Client: The target is an ester cyclase from a SAR324 cluster bacterium. Where does my 92-residue minibinder sit on it?
Target: MTNSELTEKTLSLFNQANWDEWRKYVTNDATMEDMAAGIKAVGVDEVVGYVQGWKTGFPDMEGTCVNRIDAGDTLVEECTWTGTHTGNIMTPDGGTIPPTGKSVNLKNVLIYEFEGERIKSMKNYLDMMTMMSQLGLAG
Starting binder: SVDFSGNPSLVLEFIEAILSGSLENGEPVSLDSVSSEEALELLDYFVENPDLISQYFFNFVQKKGIEDPELRQELFRRLKRLVEERRRRRAQ

Predicted starting complex, target first:
Amino acid sequence: MTNSELTEKTLSLFNQANWDEWRKYVTNDATMEDMAAGIKAVGVDEVVGYVQGWKTGFPDMEGTCVNRIDAGDTLVEECTWTGTHTGNIMTPDGGTIPPTGKSVNLKNVLIYEFEGERIKSMKNYLDMMTMMSQLGLAG
Amino acid sequence: SVDFSGNPSLVLEFIEAILSGSLENGEPVSLDSVSSEEALELLDYFVENPDLISQYFFNFVQKKGIEDPELRQELFRRLKRLVEERRRRRAQ
């Protein structure tokens, strides 16, 4: 499985909310950084928790890869995301953003590093201000 | 009974209560040491919703500022063990 096939597979599994299969494609010590929120998930269990949080806030969220740049040990993935904010979003301070009912159309960049045929690290670059504006929460 | 789905911040408070000995001095936790009825209700909530454990645990460690990966892994393992112990006792 190429790195591009691997990241396309995990995107598909995220869209399906298939966490049991999703976790098999990351290393046990994988990391996920949310660069906008300034948080870091360490280890597969926390990484799964992070991606599940998006589906909790937006149960219908789906991503589509619109550009993929394979640089060997590093892969950059540009995706678009649609969803409706019908669940709670938990914030890093332990607070919540209750459902707004609003829809989002967002873009992000994911930067991946690999170990064998598994994802070792992910960095999520999302425009948080655009998301907050679409949710009606930007002042 | 507590509405955990409508009140995620309470989930984090009861995770802290359940793990308090581990947070303070590294002590193992057991189901017999969980005296709060609400903490037992949280364990029941996780028995019924096992996919939520990782999600709330990640938010818990972020809220508490716990940075040591070995401590985070140990705390998660202890929480999972309590949920499994609770599941087994309910099935009796």
């Amino acid at each position: 499985m190429t790195n591009s096939e691997l990241t396309e597979k995990t995107l598909s599994l995220f869209n399906q909310a298939n966490w049991d299969e999703w976790r098999k494609y990351v290393t046990n010590d994988a990391t996920m950084e949310d660069m906008a929120a300034g948080i870091k998930a360490v280890g597969v269990d926390e990484v799964v928790g992070y991606v599940q949080g998006w589906k909790t806030g937006f149960p219908d969220m789906e991503g589509t890869c619109v550009n993929r740049i394979d640089a060997g040990d590093t892969l950059v993935e540009e995706c678009t995301w649609t969803g409706t904010h019908t669940g709670n979003i938990m914030t890093p301070d332990g607070g919540t953003i209750p459902p707004t009912g609003k829809s989002v159309n967002l873009k992000n960049v994911l930067i991946y590093e690999f170990e064998g045929e598994r994802i070792k690290s992910m960095k999520n670059y999302l425009d948080m201000m655009t998301m907050m504006s679409q949710l009606g929460l930007a002042g | 009974s507590v509405d955990f789905s409508g009140n995620p911040s309470l989930v984090l408070e009861f995770i802290e209560a359940i793990l308090s000995g581990s947070l303070e001095n590294g002590e193992p936790v057991s189901l017999d040491s969980v005296s709060s009825e609400e903490a037992l209700e949280l364990l029941d909530y996780f028995v019924e919703n096992p996919d939520l454990i990782s999600q709330y645990f990640f938010n818990f460690v972020q809220k508490k500022g716990i940075e040591d990966p070995e401590l985070r892994q140990e705390l998660f393992r202890r929480l999972k063990r309590l949920v499994e112990e609770r599941r087994r006792r309910r099935a009796q």

Consultant: The site spans a target helix carrying Asp45, Glu46, Tyr50 and Thr56, a strand from Gly38 to Val42, and the stretch from Asn88 to Thr96. The binder meets it mainly with helices 3 and 4, plus the start of helix 1. Every structure and binding outcome here is computed, not measured. Each candidate carries mutations in the binder and is compared with the best design so far, the reference.

Client: Give me a call on S5A, S9A, F58Q and R72K together: keep, cut or indifferent?

Consultant: Cut; predicted binding is far worse, with no reliable pose. In the reference, Phe58 rests against target Ile39, Lys40, Ala41, Glu46 and Tyr50, while Arg72 hydrogen-bonds to the target's Lys40 backbone and forms a salt bridge with its Glu46. Polar glutamine may suit that largely nonpolar patch poorly, but no mutation is isolated.

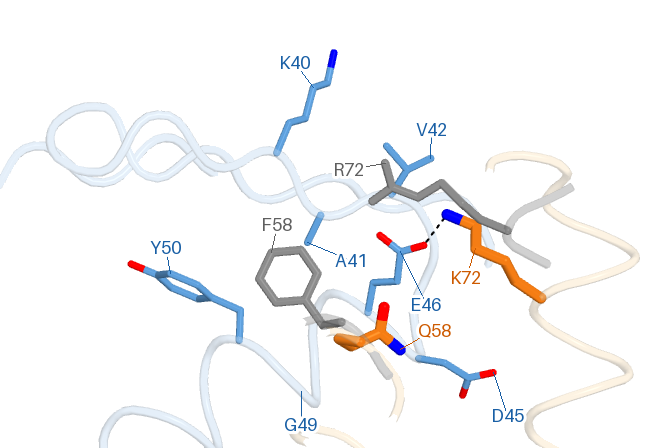
F58Q and R72K near target Lys40, Glu46 and Tyr50, with old side chains gray, new ones orange and target residues blue. Throughout, dashed lines are the polar contacts of just the one model drawn; the description keeps to bonds found in a majority of the models.

Client: I'm worried R72H alone might wreck binding. Should I be?

Consultant: Yes, binding is predicted to worsen greatly. His72 hydrogen-bonds to target Glu46, but the salt bridge and the bond to the Lys40 backbone disappear. Shorter and mostly uncharged, histidine probably cannot serve both partners.

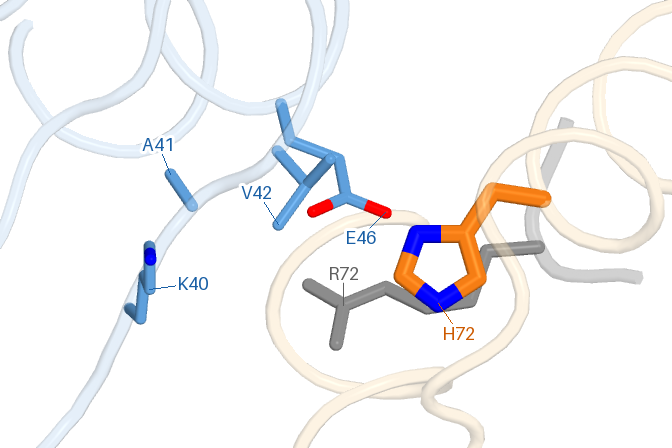
R72H beside target Lys40 and Glu46.

Client: Do Y56D, F57W, Q62E and K63F cost us anything?

Consultant: Yes, a great deal of predicted binding, and no convincing pose remains. The original residues touch target Met90, Glu46, Ile39 and the Asp93–Gly94 loop, respectively. Placing acids beside nonpolar methionine and isoleucine could be part of the trouble.

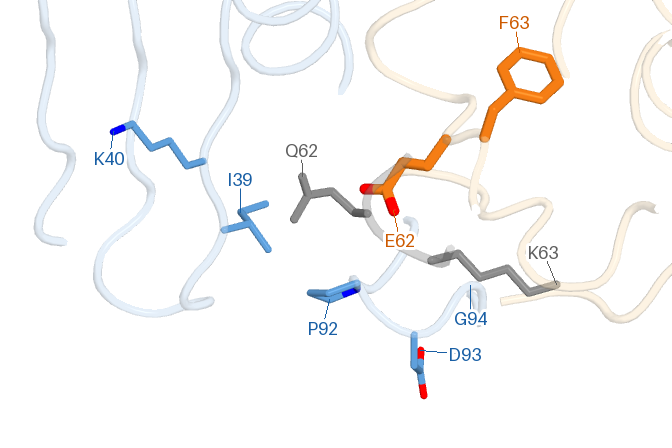
Q62E and K63F overlaid on the reference pose, near target Ile39, Asp93 and Gly94.

Client: True or false: S9P, D51H, Q62V and K63I strengthen binding.

Consultant: False; modelled binding is much weaker and the pose is uncertain. Proline may disturb helix 1 near target Gly94, while valine and isoleucine remove long polar side chains near target Ile39 and Asp93. Asp51, which makes a backbone hydrogen bond with target Gln52, changes too, so blame is hard to assign.

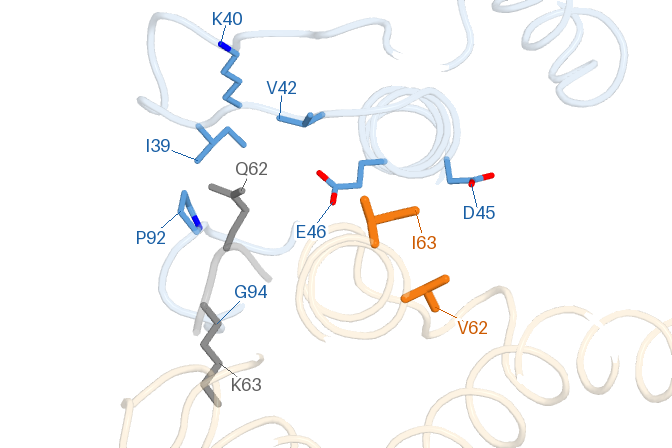
K63I and Q62V overlaid on the reference pose, near target Ile39, Pro92 and Gly94.

Client: Keep, cut or indifferent on P8L, D51E, S54A and R72E?

Consultant: Cut; expected binding falls sharply, without a dependable pose. Glu72 would face target Glu46 with a like charge, and Ala54 lacks the hydroxyl that bonds to the target's Asp45 backbone. Either could contribute, as could the other mutations.

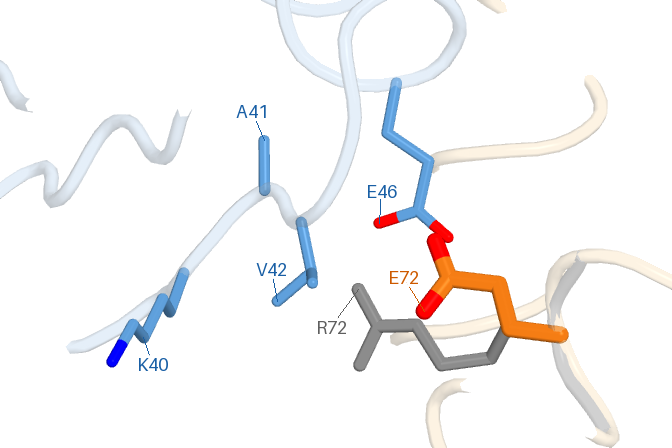
R72E overlaid on the reference pose, beside target Lys40 and Glu46.

Client: Should I worry about Q55K, F58L and P69D?

Consultant: Yes, the prediction is far worse, with no settled pose. Gln55 lies against the target helix at Gly49 and Gly53 and hydrogen-bonds to Thr56, a fit lysine may not reproduce. Position 58 also shrinks, and Asp69 brings charge beside target Val42. Their effects cannot be separated.

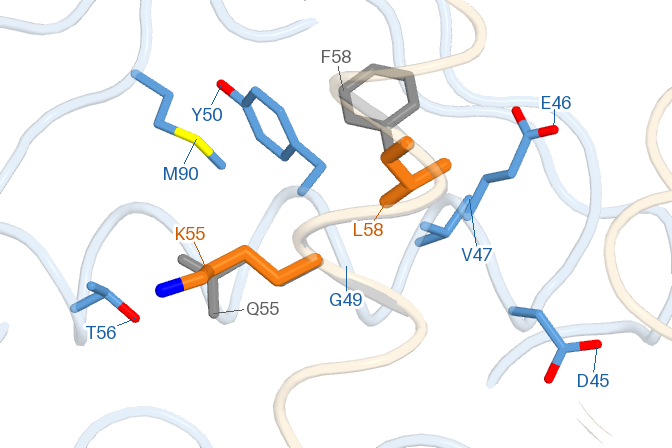
Q55K and F58L overlaid on the reference pose, near target Gly49, Tyr50 and Thr56.

Client: Is there a binding cost to P8A, S9A, F58L and N59V?

Consultant: No, they gain predicted binding, and this candidate becomes the reference. Ala8 makes a backbone hydrogen bond with target Thr96, and Ala9 pairs backbone to backbone with target Gly94, which serine only grazed. Leu58 keeps phenylalanine's partners except Lys40, and Val59 offers target Met90 a nonpolar neighbor. Gln62 gains a bond to the target's Gly38 backbone, though Asp51 and Lys63 lose contacts. Credit belongs to the set, which also shows that S9A and F58L can be accommodated.

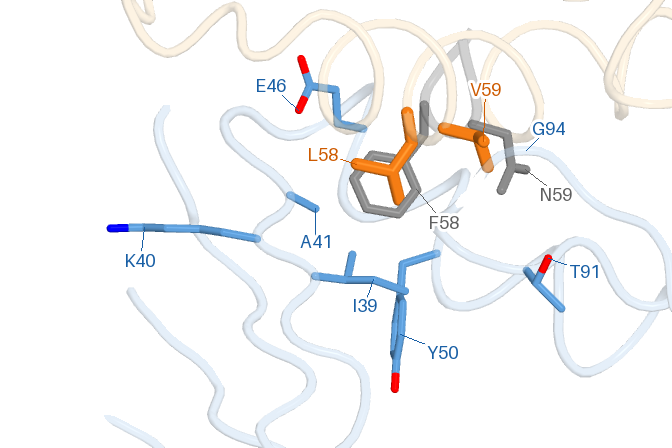
F58L and N59V near target Ile39, Ala41, Tyr50 and Thr91.

Client: True or false: R72L strengthens binding.

Consultant: False; predicted binding collapses, along with confidence in the pose. Arg72 now also touches target Val42. Leucine might mimic that nonpolar contact, but offers neither the salt bridge nor the hydrogen bond.

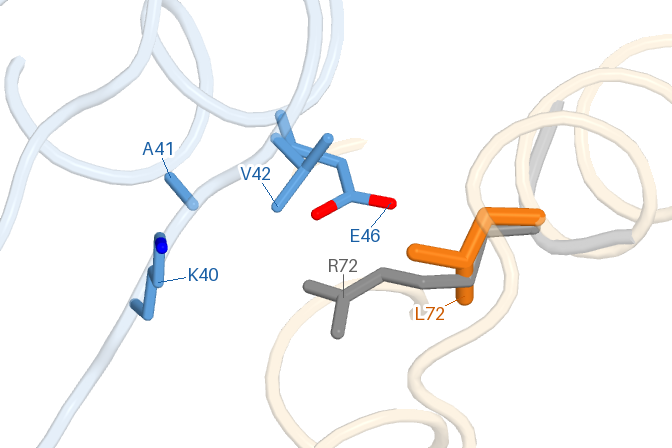
R72L overlaid on the reference pose, beside target Lys40, Val42 and Glu46.

Client: What's your call on L52Q, Q55V, Y56I and R72K?

Consultant: Cut; computed binding is far poorer, with no trustworthy pose. Valine cannot make Gln55's side-chain bond to target Thr56, and lysine lacks arginine's broad hydrogen-bonding tip. The mutations at 52 and 56, near target Thr56 and Met90, may also matter.

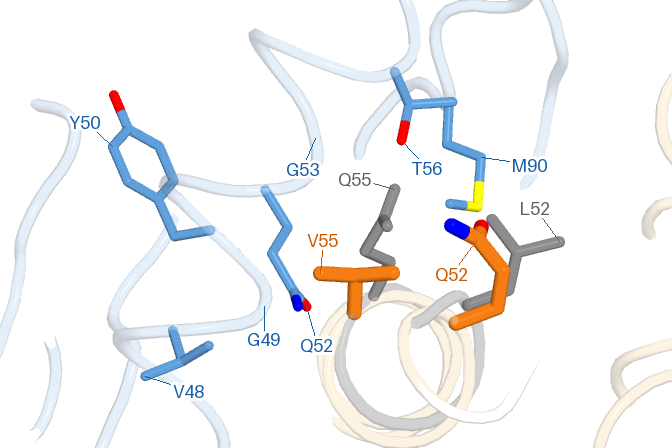
Q55V and L52Q overlaid on the reference pose, near target Gly49, Gly53 and Thr56.

Client: Might S54N wreck binding?

Consultant: No, it is predicted to enhance it, so the reference now includes Asn54. This helix 3 residue hydrogen-bonds to the target's Asp45 backbone, just as serine does. The amide may reach it more comfortably, but the contacts don't explain the gain.

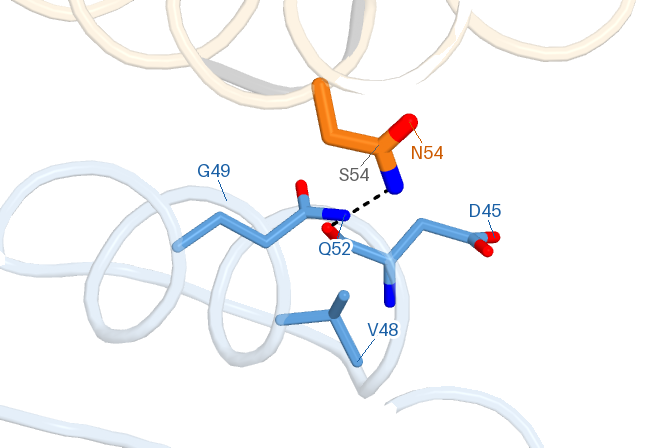
S54N near target Asp45, Val48 and Gly49.

Client: Do we lose anything with A8P, S30T, S35N and N54S?

Consultant: Yes, the predicted loss is large. Pro8 touches target Thr96 without the backbone bond, consistent with proline's missing amide hydrogen. Ala9's bond to target Gly94 also goes, as do the reference's bonds from Gln62 and Lys63 to the target's Lys40 and Asp93 backbones. Ser54 undoes the previous gain, while loop positions 30 and 35 stay off the interface.

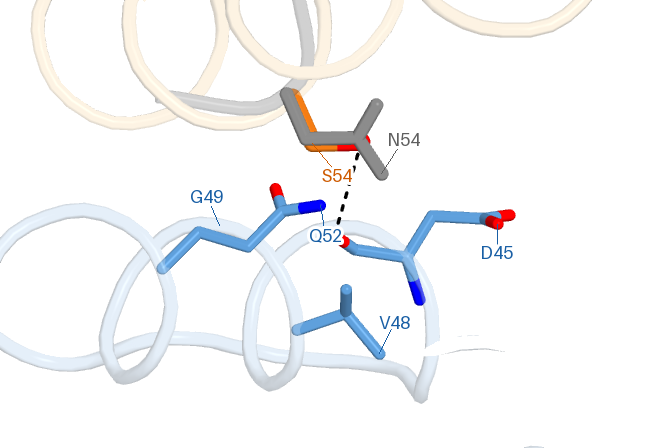
N54S near target Asp45, Val48 and Gly49.

Client: True or false: Q55F, Y56W and Q62M improve binding.

Consultant: False; modelled binding is far weaker, and no clear pose emerges. The new side chains at 55 and 62 cannot replace the glutamines' bonds to target Thr56 and the Gly38 and Lys40 backbones. Bulky tryptophan might also crowd target Met90.

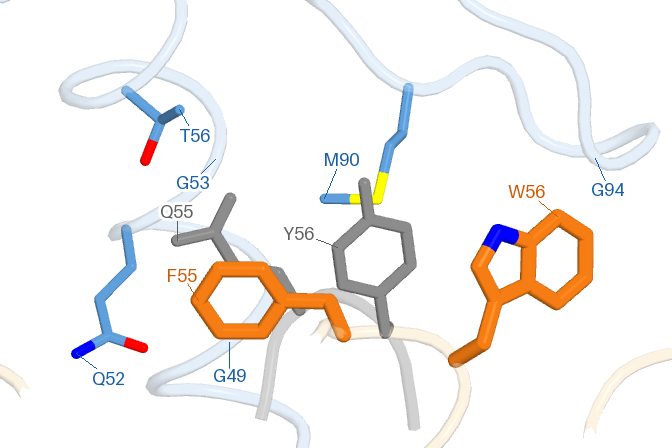
Q55F and Y56W overlaid on the reference pose, near target Gly53, Thr56 and Met90.

Client: Keep or cut L58S, R72K and F76L, or does it make no difference?

Consultant: Cut; predicted binding drops steeply. Ser58 leaves target Ile39, Ala41 and Tyr50 and only brushes Glu46. Lys72 retains the salt bridge but loses target Lys40 and Val42, while Leu76 still touches target Asp45. New bonds from Asp51 to target Trp19 and Gln52 apparently fail to compensate.

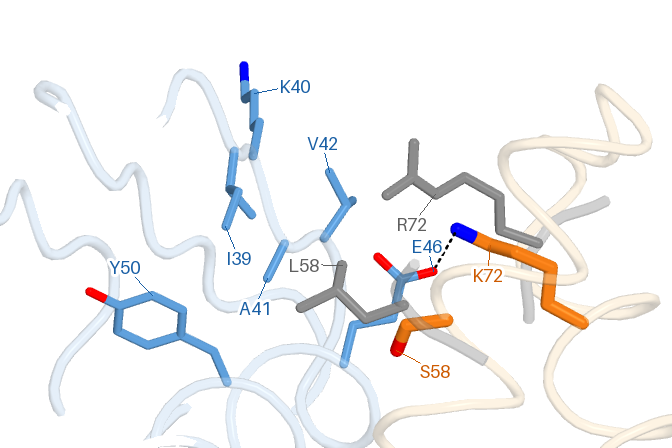
L58S and R72K near target Ile39, Lys40, Glu46 and Tyr50.

Client: I'm uneasy about G6Y, R72V and F76V. Should I be?

Consultant: Yes, expected binding is far worse, with no credible pose. Valine removes Arg72's polar interactions and shrinks the side chain resting on target Asp45. Tyrosine also adds bulk to a loop that skims target Asn88 and Thr96.

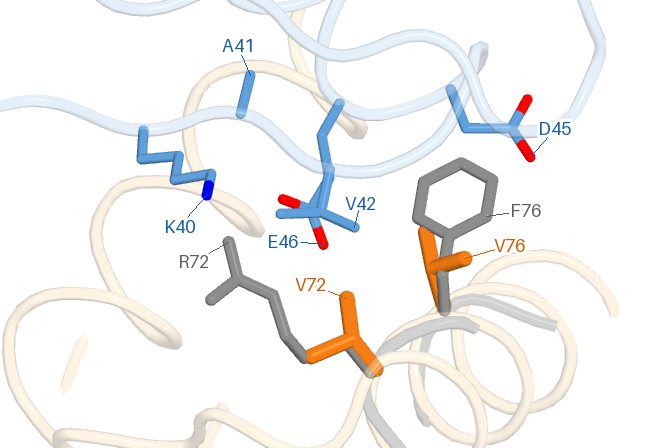
R72V and F76V overlaid on the reference pose, near target Lys40, Asp45 and Glu46.

Client: Do G6K, N54S, Y56H and L58F cost us binding?

Consultant: Yes, heavily, by prediction. Phe58 regains target Lys40, and Ser54 and His56 keep their partners, but Lys6 finds no stable contact. Elsewhere, Ala8 loses its bond to target Thr96, Val59 leaves target Met90, and Gln62 releases target Gly38. The larger ring might shift the binder, though nothing isolates that.

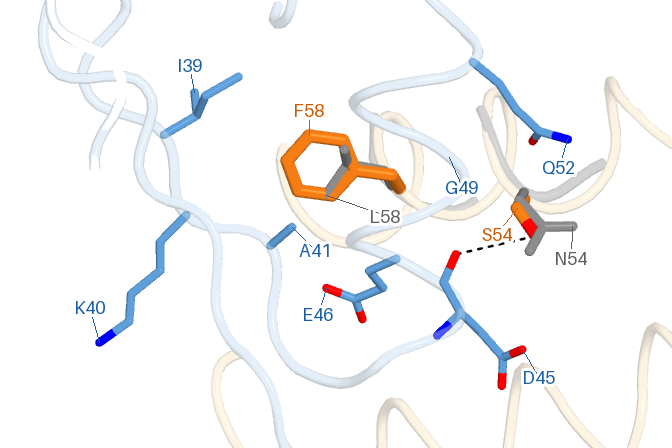
L58F and N54S near target Ile39, Lys40, Asp45 and Glu46.

Client: True or false: L10A, L23I, K64M and E74R strengthen binding.

Consultant: False; predicted binding is much worse and the pose is unresolved. None of these positions consistently touches the target in the reference, so contacts offer no explanation. The binder's own helix packing may suffer.

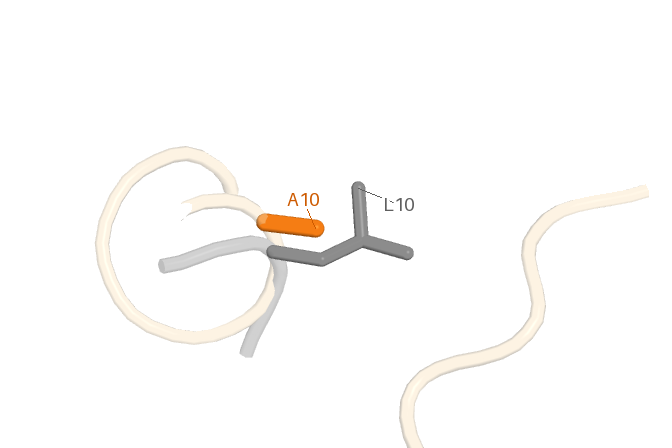
L10A, with no target residue close enough to be drawn.

Client: Give me a call on R72M.

Consultant: Cut; computed binding falls drastically, leaving no reliable pose. Methionine is long and flexible but uncharged, so reach alone seems insufficient at target Glu46 and the Lys40 backbone.

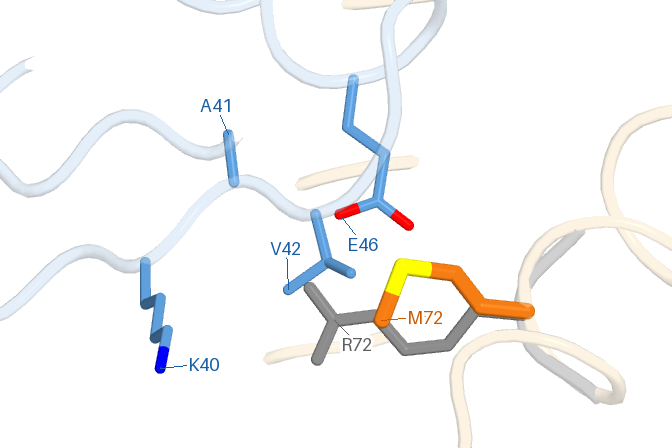
R72M overlaid on the reference pose, beside target Lys40, Val42 and Glu46.

Client: Should I fear for binding with G21P, D32E and Y56S?

Consultant: No, predicted binding improves, making this the reference. Ser56 still touches target Met90, while positions 21 and 32 stay off the interface. Gly6 gains a backbone bond with target Thr96, and Ala8 settles against target Met90 and Gly95. Gln55 loses some packing, and Lys63 its bond to target Asp93. Removing the ring may let helix 1 approach more closely, but the distant mutations could contribute.

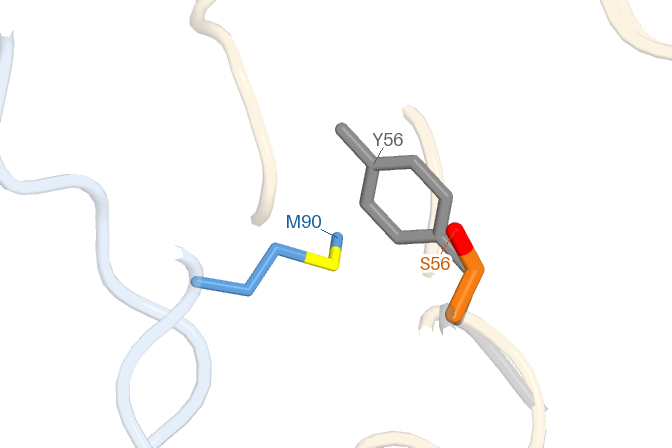
Y56S beside target Met90.

Client: Does P69Q cost us anything?

Consultant: No real cost; predicted binding holds about level, and the reference keeps Pro69. Glutamine touches target Val42 as proline does, suggesting some tolerance at this helix 4 position, although Ala9's bond to target Gly94 is lost.

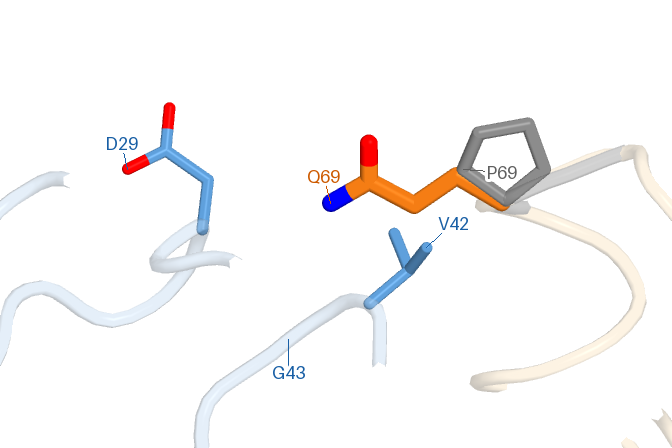
P69Q near target Asp29, Val42 and Gly43.

Client: Which design comes out best, then?

Consultant: The one carrying P8A, S9A, G21P, D32E, S54N, Y56S, F58L and N59V. Its predicted binding is far better than the start's, with a confidently modelled interface.
Final binder: SVDFSGNAALVLEFIEAILSPSLENGEPVSLESVSSEEALELLDYFVENPDLINQSFLVFVQKKGIEDPELRQELFRRLKRLVEERRRRRAQ

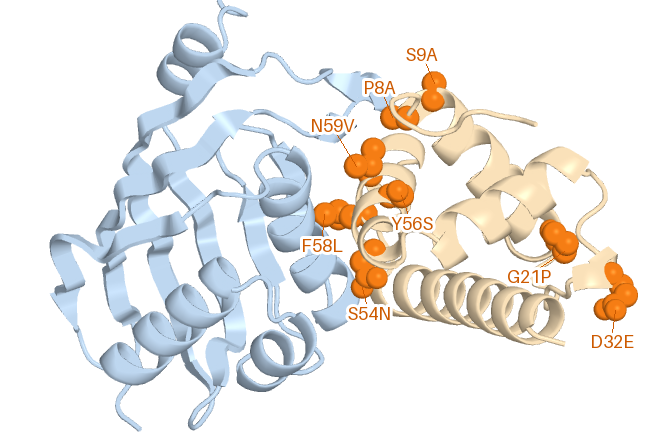
The final complex, with the target pale blue, the binder pale orange and side chains that differ from the start as orange spheres.

Client: What does this target want from a binder?

Consultant: The predictions most clearly favor arginine at binder position 72, linking target Glu46 to the Lys40 backbone. Histidine, leucine and methionine each fare much worse alone. Asparagine at 54, bonding to the target's Asp45 backbone, is preferred over serine.

The remaining evidence comes from combined mutations. It favors leucine at 58 against target Ile39, Ala41 and Tyr50, and glutamines at 55 and 62 for bonds to target Thr56 and the Gly38–Lys40 backbone. Around target Met90, the best design uses compact Ser56 and Val59, while Gly6, Ala8 and Ala9 make backbone bonds with target Gly94 and Thr96.

The predictions argue against polar residues at 58, nonpolar replacements for those glutamines, proline at 8 or 9 and bulk at 6. They also caution against assuming that positions away from the interface are free to change.